Engineer: A tryptophan on a strand, with another on a nearby loop, marks this site on an amino acid transporter from Bacillales, possibly just one domain of it. The binder is a nanobody, numbered sequentially along its chain.

Target: MSFEQCQYVTSLMAKFNKTWFIAGGWAIDLFMEKETREHKDIEIAIYRKDQLNLKTYLRELDFRKVIKSEFHNWENEFLELPIHEIHATNKSNGDKIEVLLNESKDNDWEFRRDLRICSPLNSVWSYSETGIPYLNPEIVLLYKAKNTREKDHQDFITVKDHLDNKKRQWLKSALELHEPEHKWIQFLI

Starting nanobody: QVQLVESGGGLVQAGGSLRLSCAASGRTFKKYLMAWFRQAPGKEREFVAAVFSKGFPFYADSVKGRFTISRDNAKNTVFLQMNSLKPEDTAVYYCAARDLRTFGLDVDAFAYWGQGTQVTVSS

Computed backbone of the complex, before any changes:
Amino acid sequence: MSFEQCQYVTSLMAKFNKTWFIAGGWAIDLFMEKETREHKDIEIAIYRKDQLNLKTYLRELDFRKVIKSEFHNWENEFLELPIHEIHATNKSNGDKIEVLLNESKDNDWEFRRDLRICSPLNSVWSYSETGIPYLNPEIVLLYKAKNTREKDHQDFITVKDHLDNKKRQWLKSALELHEPEHKWIQFLI
Amino acid sequence: QVQLVESGGGLVQAGGSLRLSCAASGRTFKKYLMAWFRQAPGKEREFVAAVFSKGFPFYADSVKGRFTISRDNAKNTVFLQMNSLKPEDTAVYYCAARDLRTFGLDVDAFAYWGQGTQVTVSS
Repeated sequence: MSFEQCQYVTSLMAKFNKTWFIAGGWAIDLFMEKETREHKDIEIAIYRKDQLNLKTYLRELDFRKVIKSEFHNWENEFLELPIHEIHATNKSNGDKIEVLLNESKDNDWEFRRDLRICSPLNSVWSYSETGIPYLNPEIVLLYKAKNTREKDHQDFITVKDHLDNKKRQWLKSALELHEPEHKWIQFLI
Repeated sequence: QVQLVESGGGLVQAGGSLRLSCAASGRTFKKYLMAWFRQAPGKEREFVAAVFSKGFPFYADSVKGRFTISRDNAKNTVFLQMNSLKPEDTAVYYCAARDLRTFGLDVDAFAYWGQGTQVTVSS
């Protein structure tokens, strides 16, 4: 039973009518079509503009926003940058979902850390053979390029030879803008 | 583009069973979320069940435990097994297909529809 956490989240989100997708390390594994390592958490992304639709949709879950690495209750306010991370907890079983707020403008996805980096909304995510939506690996890796951990480097090594030419060049160009000294650039030919 | 044709509707007594089929034509059937909706007279079309490419199902609360959706990707066919039928299940049943890049299970998320097949459950 591979991807059980992703399938659980997909079932939970089945009636949510705004764009969402699996993010983080699970998105790498969905791209690779196998679980390449253990993951502690499951991350999804939605667009910032849709946050209150999500809060209403998942009203049975307990929501916390993250400010400077601390958890705070999320009441009725609309969250603006720099807030970009929300946690939803199922009180009955303790299951947690991290929700990342992504930016959109004029039908483009924007990289919140560097607005020079953008893509059309339809081009930033894909779906697995089972229909699970996930963030494209080149964008996942862009997020991981800031303060790259050992597991993030492992994700890059796992993925780099499976990226098609378009995805490799996208990531290379994005890194050349945002992290021009990053060691991954030399491997993206 | 996909064309959908339902079959298997009919008259059945309460407590009985019926199996609906939906034949799909066109490319890439496996790239669609396949679903059944129903519409009773004077009511809005409502979601019944959906099945993802690998047979991962989702059901409306009103039919959960009584209906089973399945698909055969090799034969481009979707099925709805309806057991323990009630008069309230009387409706025209529609097969529908949603692109995987669309979200939600509302009527407007589904781009392709069959003509419908009548199911009548008598008391």

How do they meet?

Analyst: The binder's CDR3 lies against the target's Trp20, Trp125 and the loop around Phe16. Its CDR2 meets the target's Gln7–Ala14 helix and the loop at Thr130. Every structure, gain and loss here is a computational estimate, not a measurement.

Engineer: What happens with S53L, F56Y and F103R?

Analyst: That mutant is a poorer predicted binder, so the starting design remains the current lead. The binder's Phe103 rests among target residues Asn17 through Trp20, Trp125 and Pro133. Arginine hydrogen-bonds to the Trp20 backbone but loses Thr19, and its charge may suit this aromatic pocket badly. Added contacts from binder Leu53 to target Glu129 and binder Tyr56 to target Met1 do not rescue the combination.

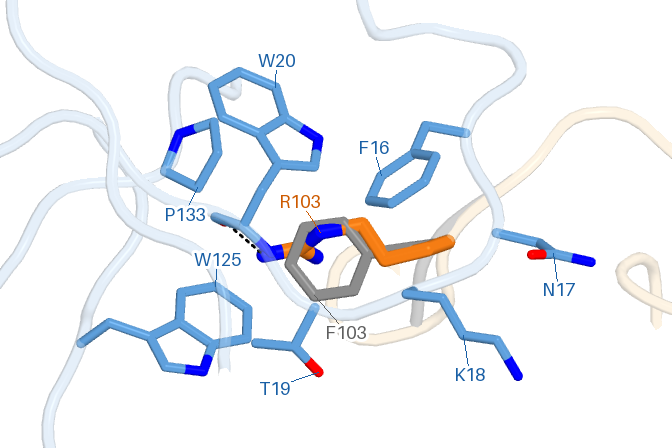
F103R near target Trp20 and Trp125, with the old side chain gray, the new one orange and target residues blue. These views use one predicted model apiece and draw its polar contacts as dashes; the text follows the consensus of the predictions, so the two can differ.

Engineer: And F56L with P57A?

Analyst: The pair is predicted to be helpful and becomes the current lead. In CDR2, Leu56 keeps phenylalanine's contact with target Gln7 and adds Thr10, perhaps fitting the helix more closely. Binder position 57 makes no lasting contact either way, though removing proline could relax the loop.

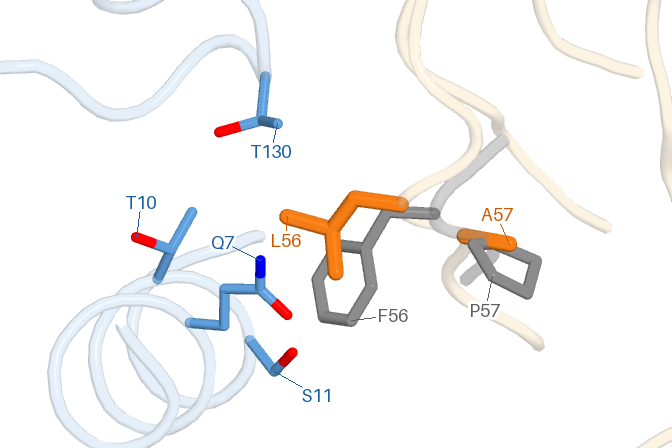
F56L and P57A with target Gln7, Thr10 and Ser11.

Engineer: How do F58L and L105F fare?

Analyst: They are predicted to be strongly deleterious, and the mutant cannot be placed reliably. In the current lead, Phe58 covers target Thr10, Ser11 and Ala14, while binder Leu105 touches Ala14 and Lys15. Both sets of side chains are hydrophobic, so shape probably matters at this end of the helix.

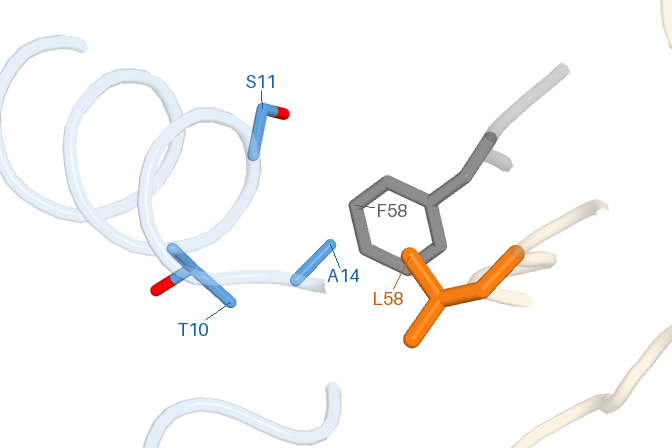
F58L beside target Thr10, Ser11 and Ala14.

Engineer: What about F52N and F58R?

Analyst: This is a much poorer predicted binder, again without a dependable pose. The binder gives up the Phe52 ring against target Thr130 and Gly131, and the Phe58 ring against the helix. Polar replacements may cost too much to bury where nonpolar packing served.

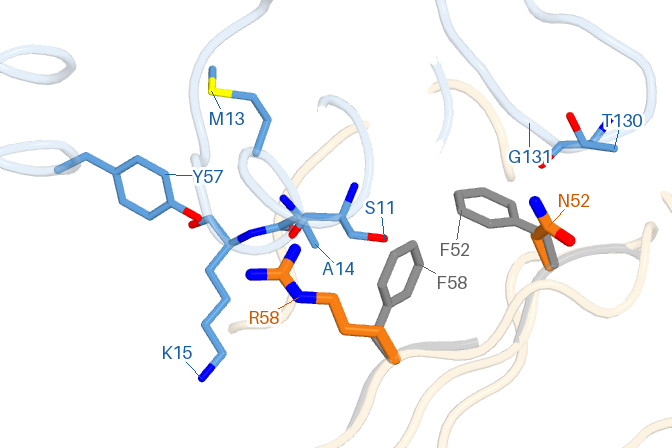
F52N and F58R laid onto the earlier design's pose, near target Ala14, Thr130 and Gly131.

Engineer: Take R101H, F103Y and L105M.

Analyst: Together they are predicted to be very harmful, and the binding position becomes uncertain. In the current lead, Arg101 lies on target Trp125 and hydrogen-bonds to the Asn122 backbone, a reach histidine may lack. Tyrosine adds a hydroxyl at the pocket, and methionine is more flexible than leucine beside target Ala14. Any of these could contribute.

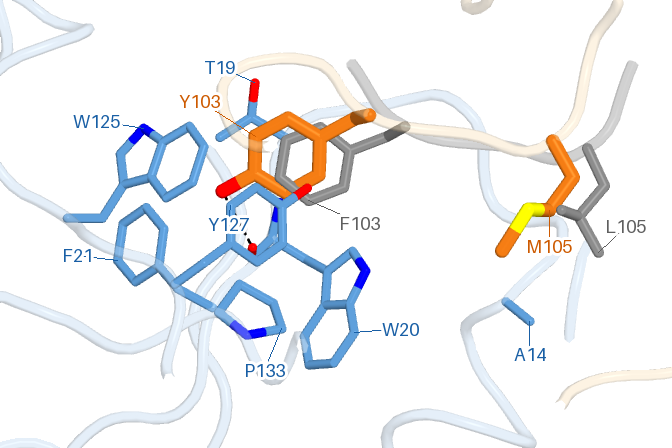
F103Y and L105M with target Ala14, Trp20 and Trp125.

Engineer: What do F52L, K54E and F103Q do?

Analyst: They make a far poorer predicted binder. The binder's Lys54 forms a salt bridge with target Glu129, and glutamate puts like charges together instead. Binder Gln103 hydrogen-bonds to target Trp20 but loses Asn17 through Thr19 and Pro133, while binder Leu52 keeps Gly131 but not Thr130. Repulsion and lost packing plausibly outweigh the new hydrogen bonds, including one from binder Thr102 to target Tyr127.

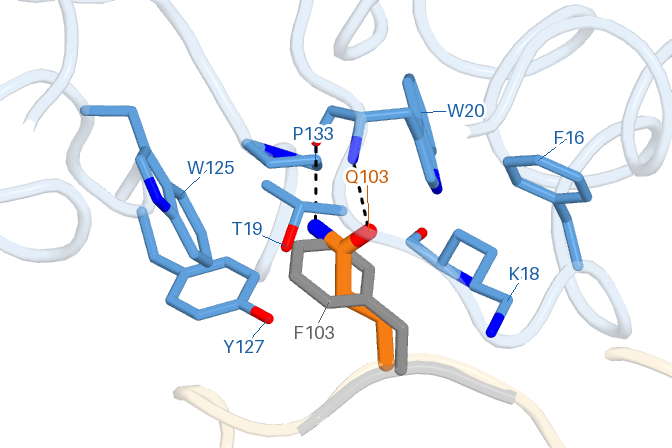
F103Q among target Trp20, Trp125 and Pro133.

Engineer: And S53P, K54G and D99S?

Analyst: This combination is predicted to be highly beneficial, and it becomes the current lead. The binder loses Ser53's hydrogen bond and Lys54's salt bridge, both to target Glu129. In exchange, Pro53 nestles against target Thr130 and Gly131, and Gly54 forms a backbone-to-backbone hydrogen bond with Thr130. Rigid proline beside pliable glycine may shape a closer-fitting turn. Binder position 99 stays off the target, and its share of the gain is unknown.

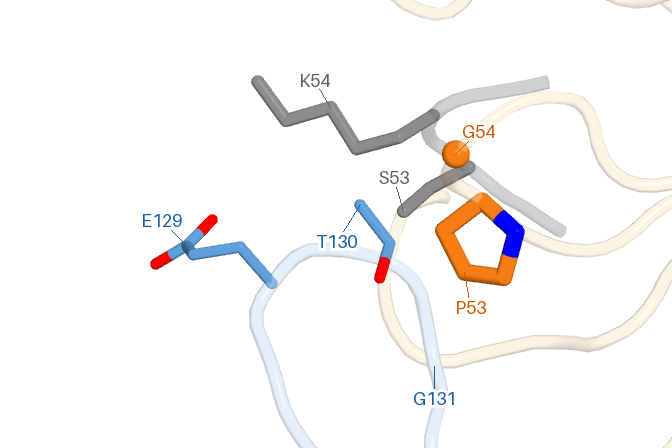
S53P and K54G beside target Glu129, Thr130 and Gly131.

Engineer: How does G54T with L100Q compare?

Analyst: The predicted effect is harmful. Binder Thr54 touches target Thr130 but lacks the backbone hydrogen bond, perhaps because a side chain restricts the turn. In CDR3, Leu100 spans target Tyr127 and Gly131, whereas the more polar glutamine keeps only Tyr127.

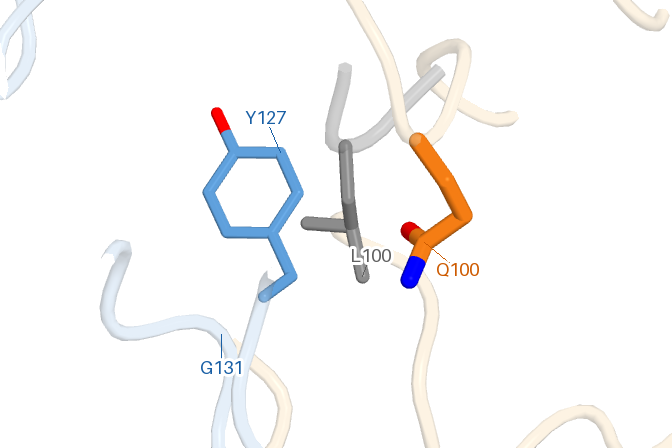
L100Q with target Tyr127 and Gly131.

Engineer: What of P53S and G54E?

Analyst: They are predicted to be severely deleterious. Binder Ser53 regains its hydrogen bond to the target's Glu129 backbone, but proline's packing and glycine's bond to Thr130 are gone. Binder Glu54 also brings negative charge close to Glu129, which probably adds to the cost.

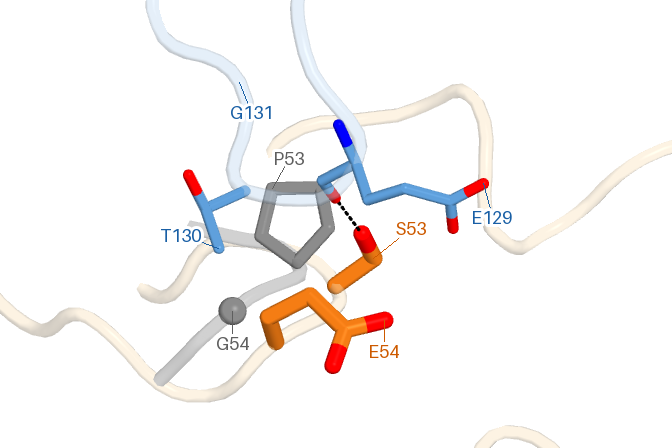
P53S and G54E facing target Glu129 through Gly131.

Engineer: How about R101E and F103V?

Analyst: Predicted binding is far poorer, and no trustworthy pose emerges. The current lead's Arg101 donates hydrogen bonds to the backbone of target Asn122 and Trp125, and lies against Trp125 and Tyr127. Glutamate's side chain cannot donate those bonds, and valine is probably too small for the pocket that binder Phe103 fills.

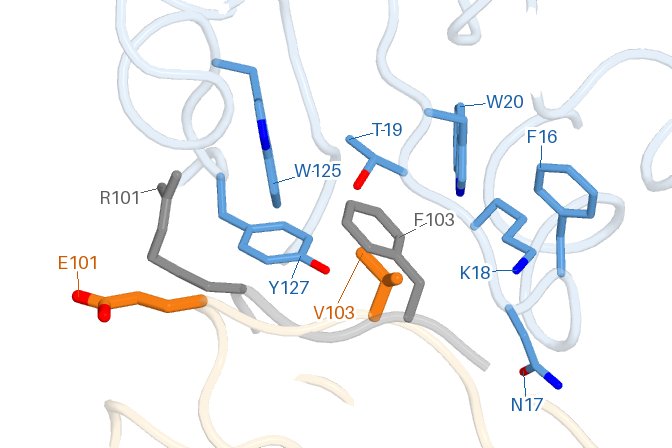
R101E and F103V near target Trp20, Trp125 and Tyr127.

Engineer: And R98Y with G104F?

Analyst: That pair is predicted to be very harmful, leaving the nanobody's placement unresolved. Binder Gly104 makes a backbone hydrogen bond with target Phe16, a close approach that may leave no room for a ring. Binder Arg98 has no persistent target contact, but replacing it could disturb CDR3 itself.

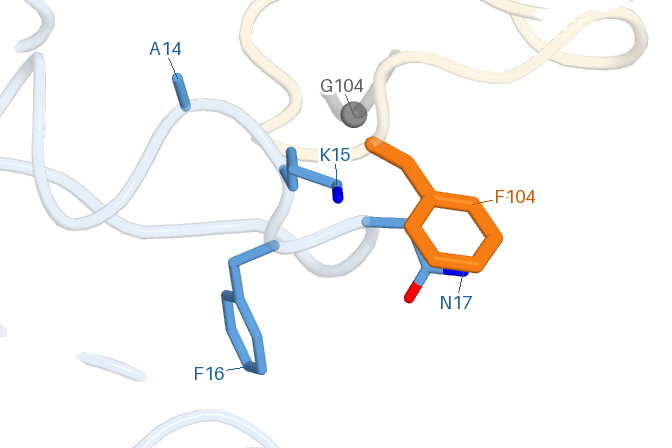
G104F laid onto the earlier design's pose, beside target Ala14 through Asn17.

Engineer: What follows from F58M and L100F?

Analyst: The mutant is a poorer predicted binder. Its Met58 trades target Lys15 for Ser11 while keeping Ala14. Its Phe100 only grazes target Tyr127 and loses Gly131, and the neighbouring Arg101 also leaves Tyr127. A larger hydrophobic group need not pack better, although either mutation could be responsible.

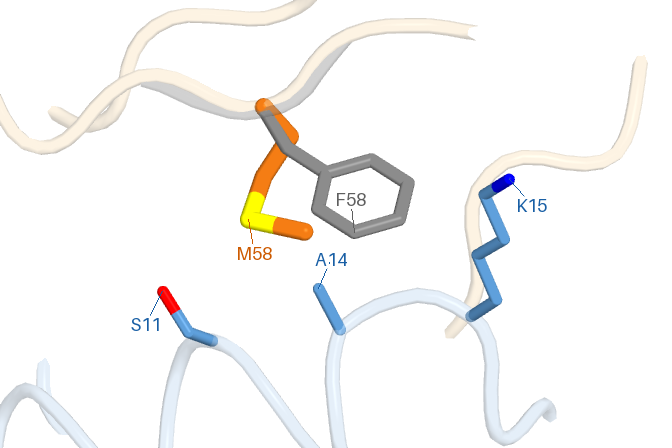
F58M against target Ser11, Ala14 and Lys15.

Engineer: What about K30R and F52L?

Analyst: These are predicted to be beneficial, and the mutant becomes the current lead. Binder Leu52 keeps target Gly131 but drops Thr10. Binder Phe58 now covers Thr10 and Ser11, while the framework's Phe47 takes over its contact with target Lys15. The smaller leucine may let those rings settle. Position 30 in CDR1 stays clear of the target, so contacts say nothing about its role. F52L also appears in an earlier, unfavourable mutant, which shows the risk of judging a mutation by its companions.

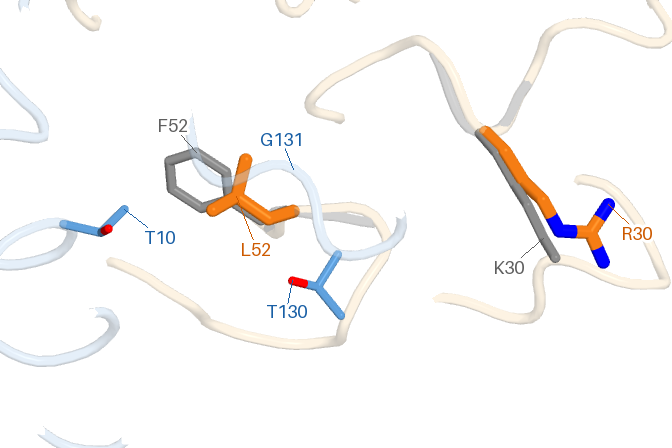
K30R and F52L with target Thr10, Thr130 and Gly131.

Engineer: How do R101Y and F103W behave?

Analyst: They are predicted to be deleterious. Binder Tyr101 still lies against target Trp125 and Tyr127 but lacks arginine's hydrogen bonds. Binder Trp103 keeps most of the pocket yet loses target Pro133. Aromatic replacements seem to preserve much of the packing without matching the original fit.

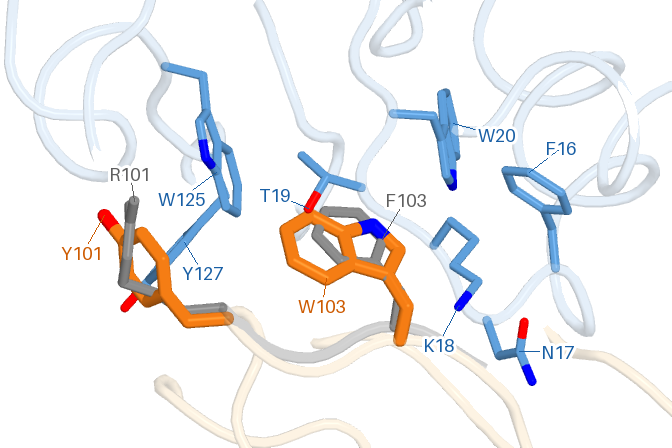
R101Y and F103W with target Trp20, Trp125 and Tyr127.

Engineer: And L52T with G54S?

Analyst: The result is a much poorer predicted binder. Its Thr52 loses target Gly131 and scarcely reaches Thr130. Its Ser54 touches Thr130 without the backbone hydrogen bond, and Pro53 between them loses its packing. Even small polar side chains appear to unseat this turn, though their separate effects are unknown.

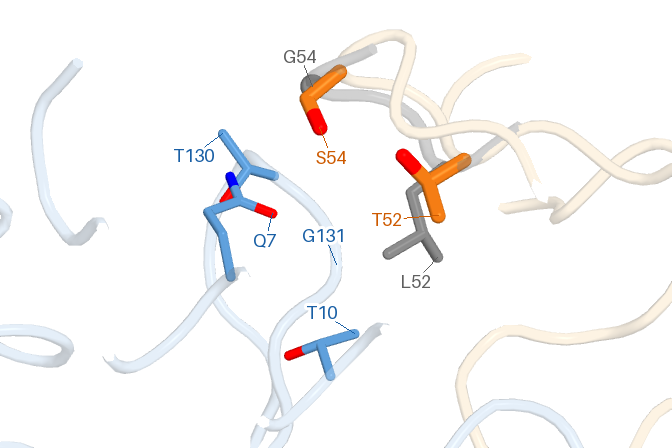
L52T and G54S near target Thr130 and Gly131.

Engineer: Which design comes out best overall?

Analyst: The one carrying K30R, F52L, S53P, K54G, F56L, P57A and D99S. It is a far better predicted binder than the start, with a confidently modelled interface.

Its sequence: QVQLVESGGGLVQAGGSLRLSCAASGRTFRKYLMAWFRQAPGKEREFVAAVLPGGLAFYADSVKGRFTISRDNAKNTVFLQMNSLKPEDTAVYYCAARSLRTFGLDVDAFAYWGQGTQVTVSS

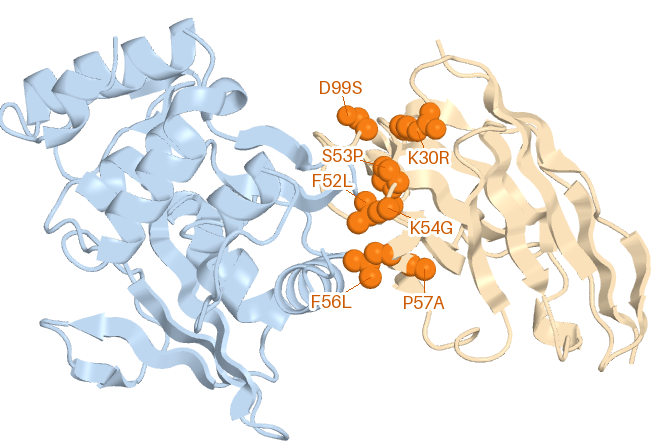
The final complex, with the target pale blue, the binder pale orange and side chains that differ from the start as orange spheres.

Engineer: What does this target want from a binder?

Analyst: The predictions favor close nonpolar packing secured by hydrogen bonds to the target's backbone. In CDR3, that means Phe103 in the pocket by target Trp20 and Trp125, and Arg101 bonding to target Asn122 and Trp125. Binder Gly104 sits close to target Phe16, and binder Leu100 spans target Tyr127 and Gly131.

In CDR2, they favor Leu52, Pro53 and Gly54 against target Thr130 and Gly131. The binder's Leu56, Phe58, Leu105 and Phe47 cover the target from Gln7 to Lys15.

They disfavor any of the tested side chains in place of binder Gly54, and suggest avoiding acidic groups near target Glu129 or at binder position 101, bulk at 104, and polar replacements for the packing residues. Because the mutations come in groups, these preferences for individual positions remain inferences.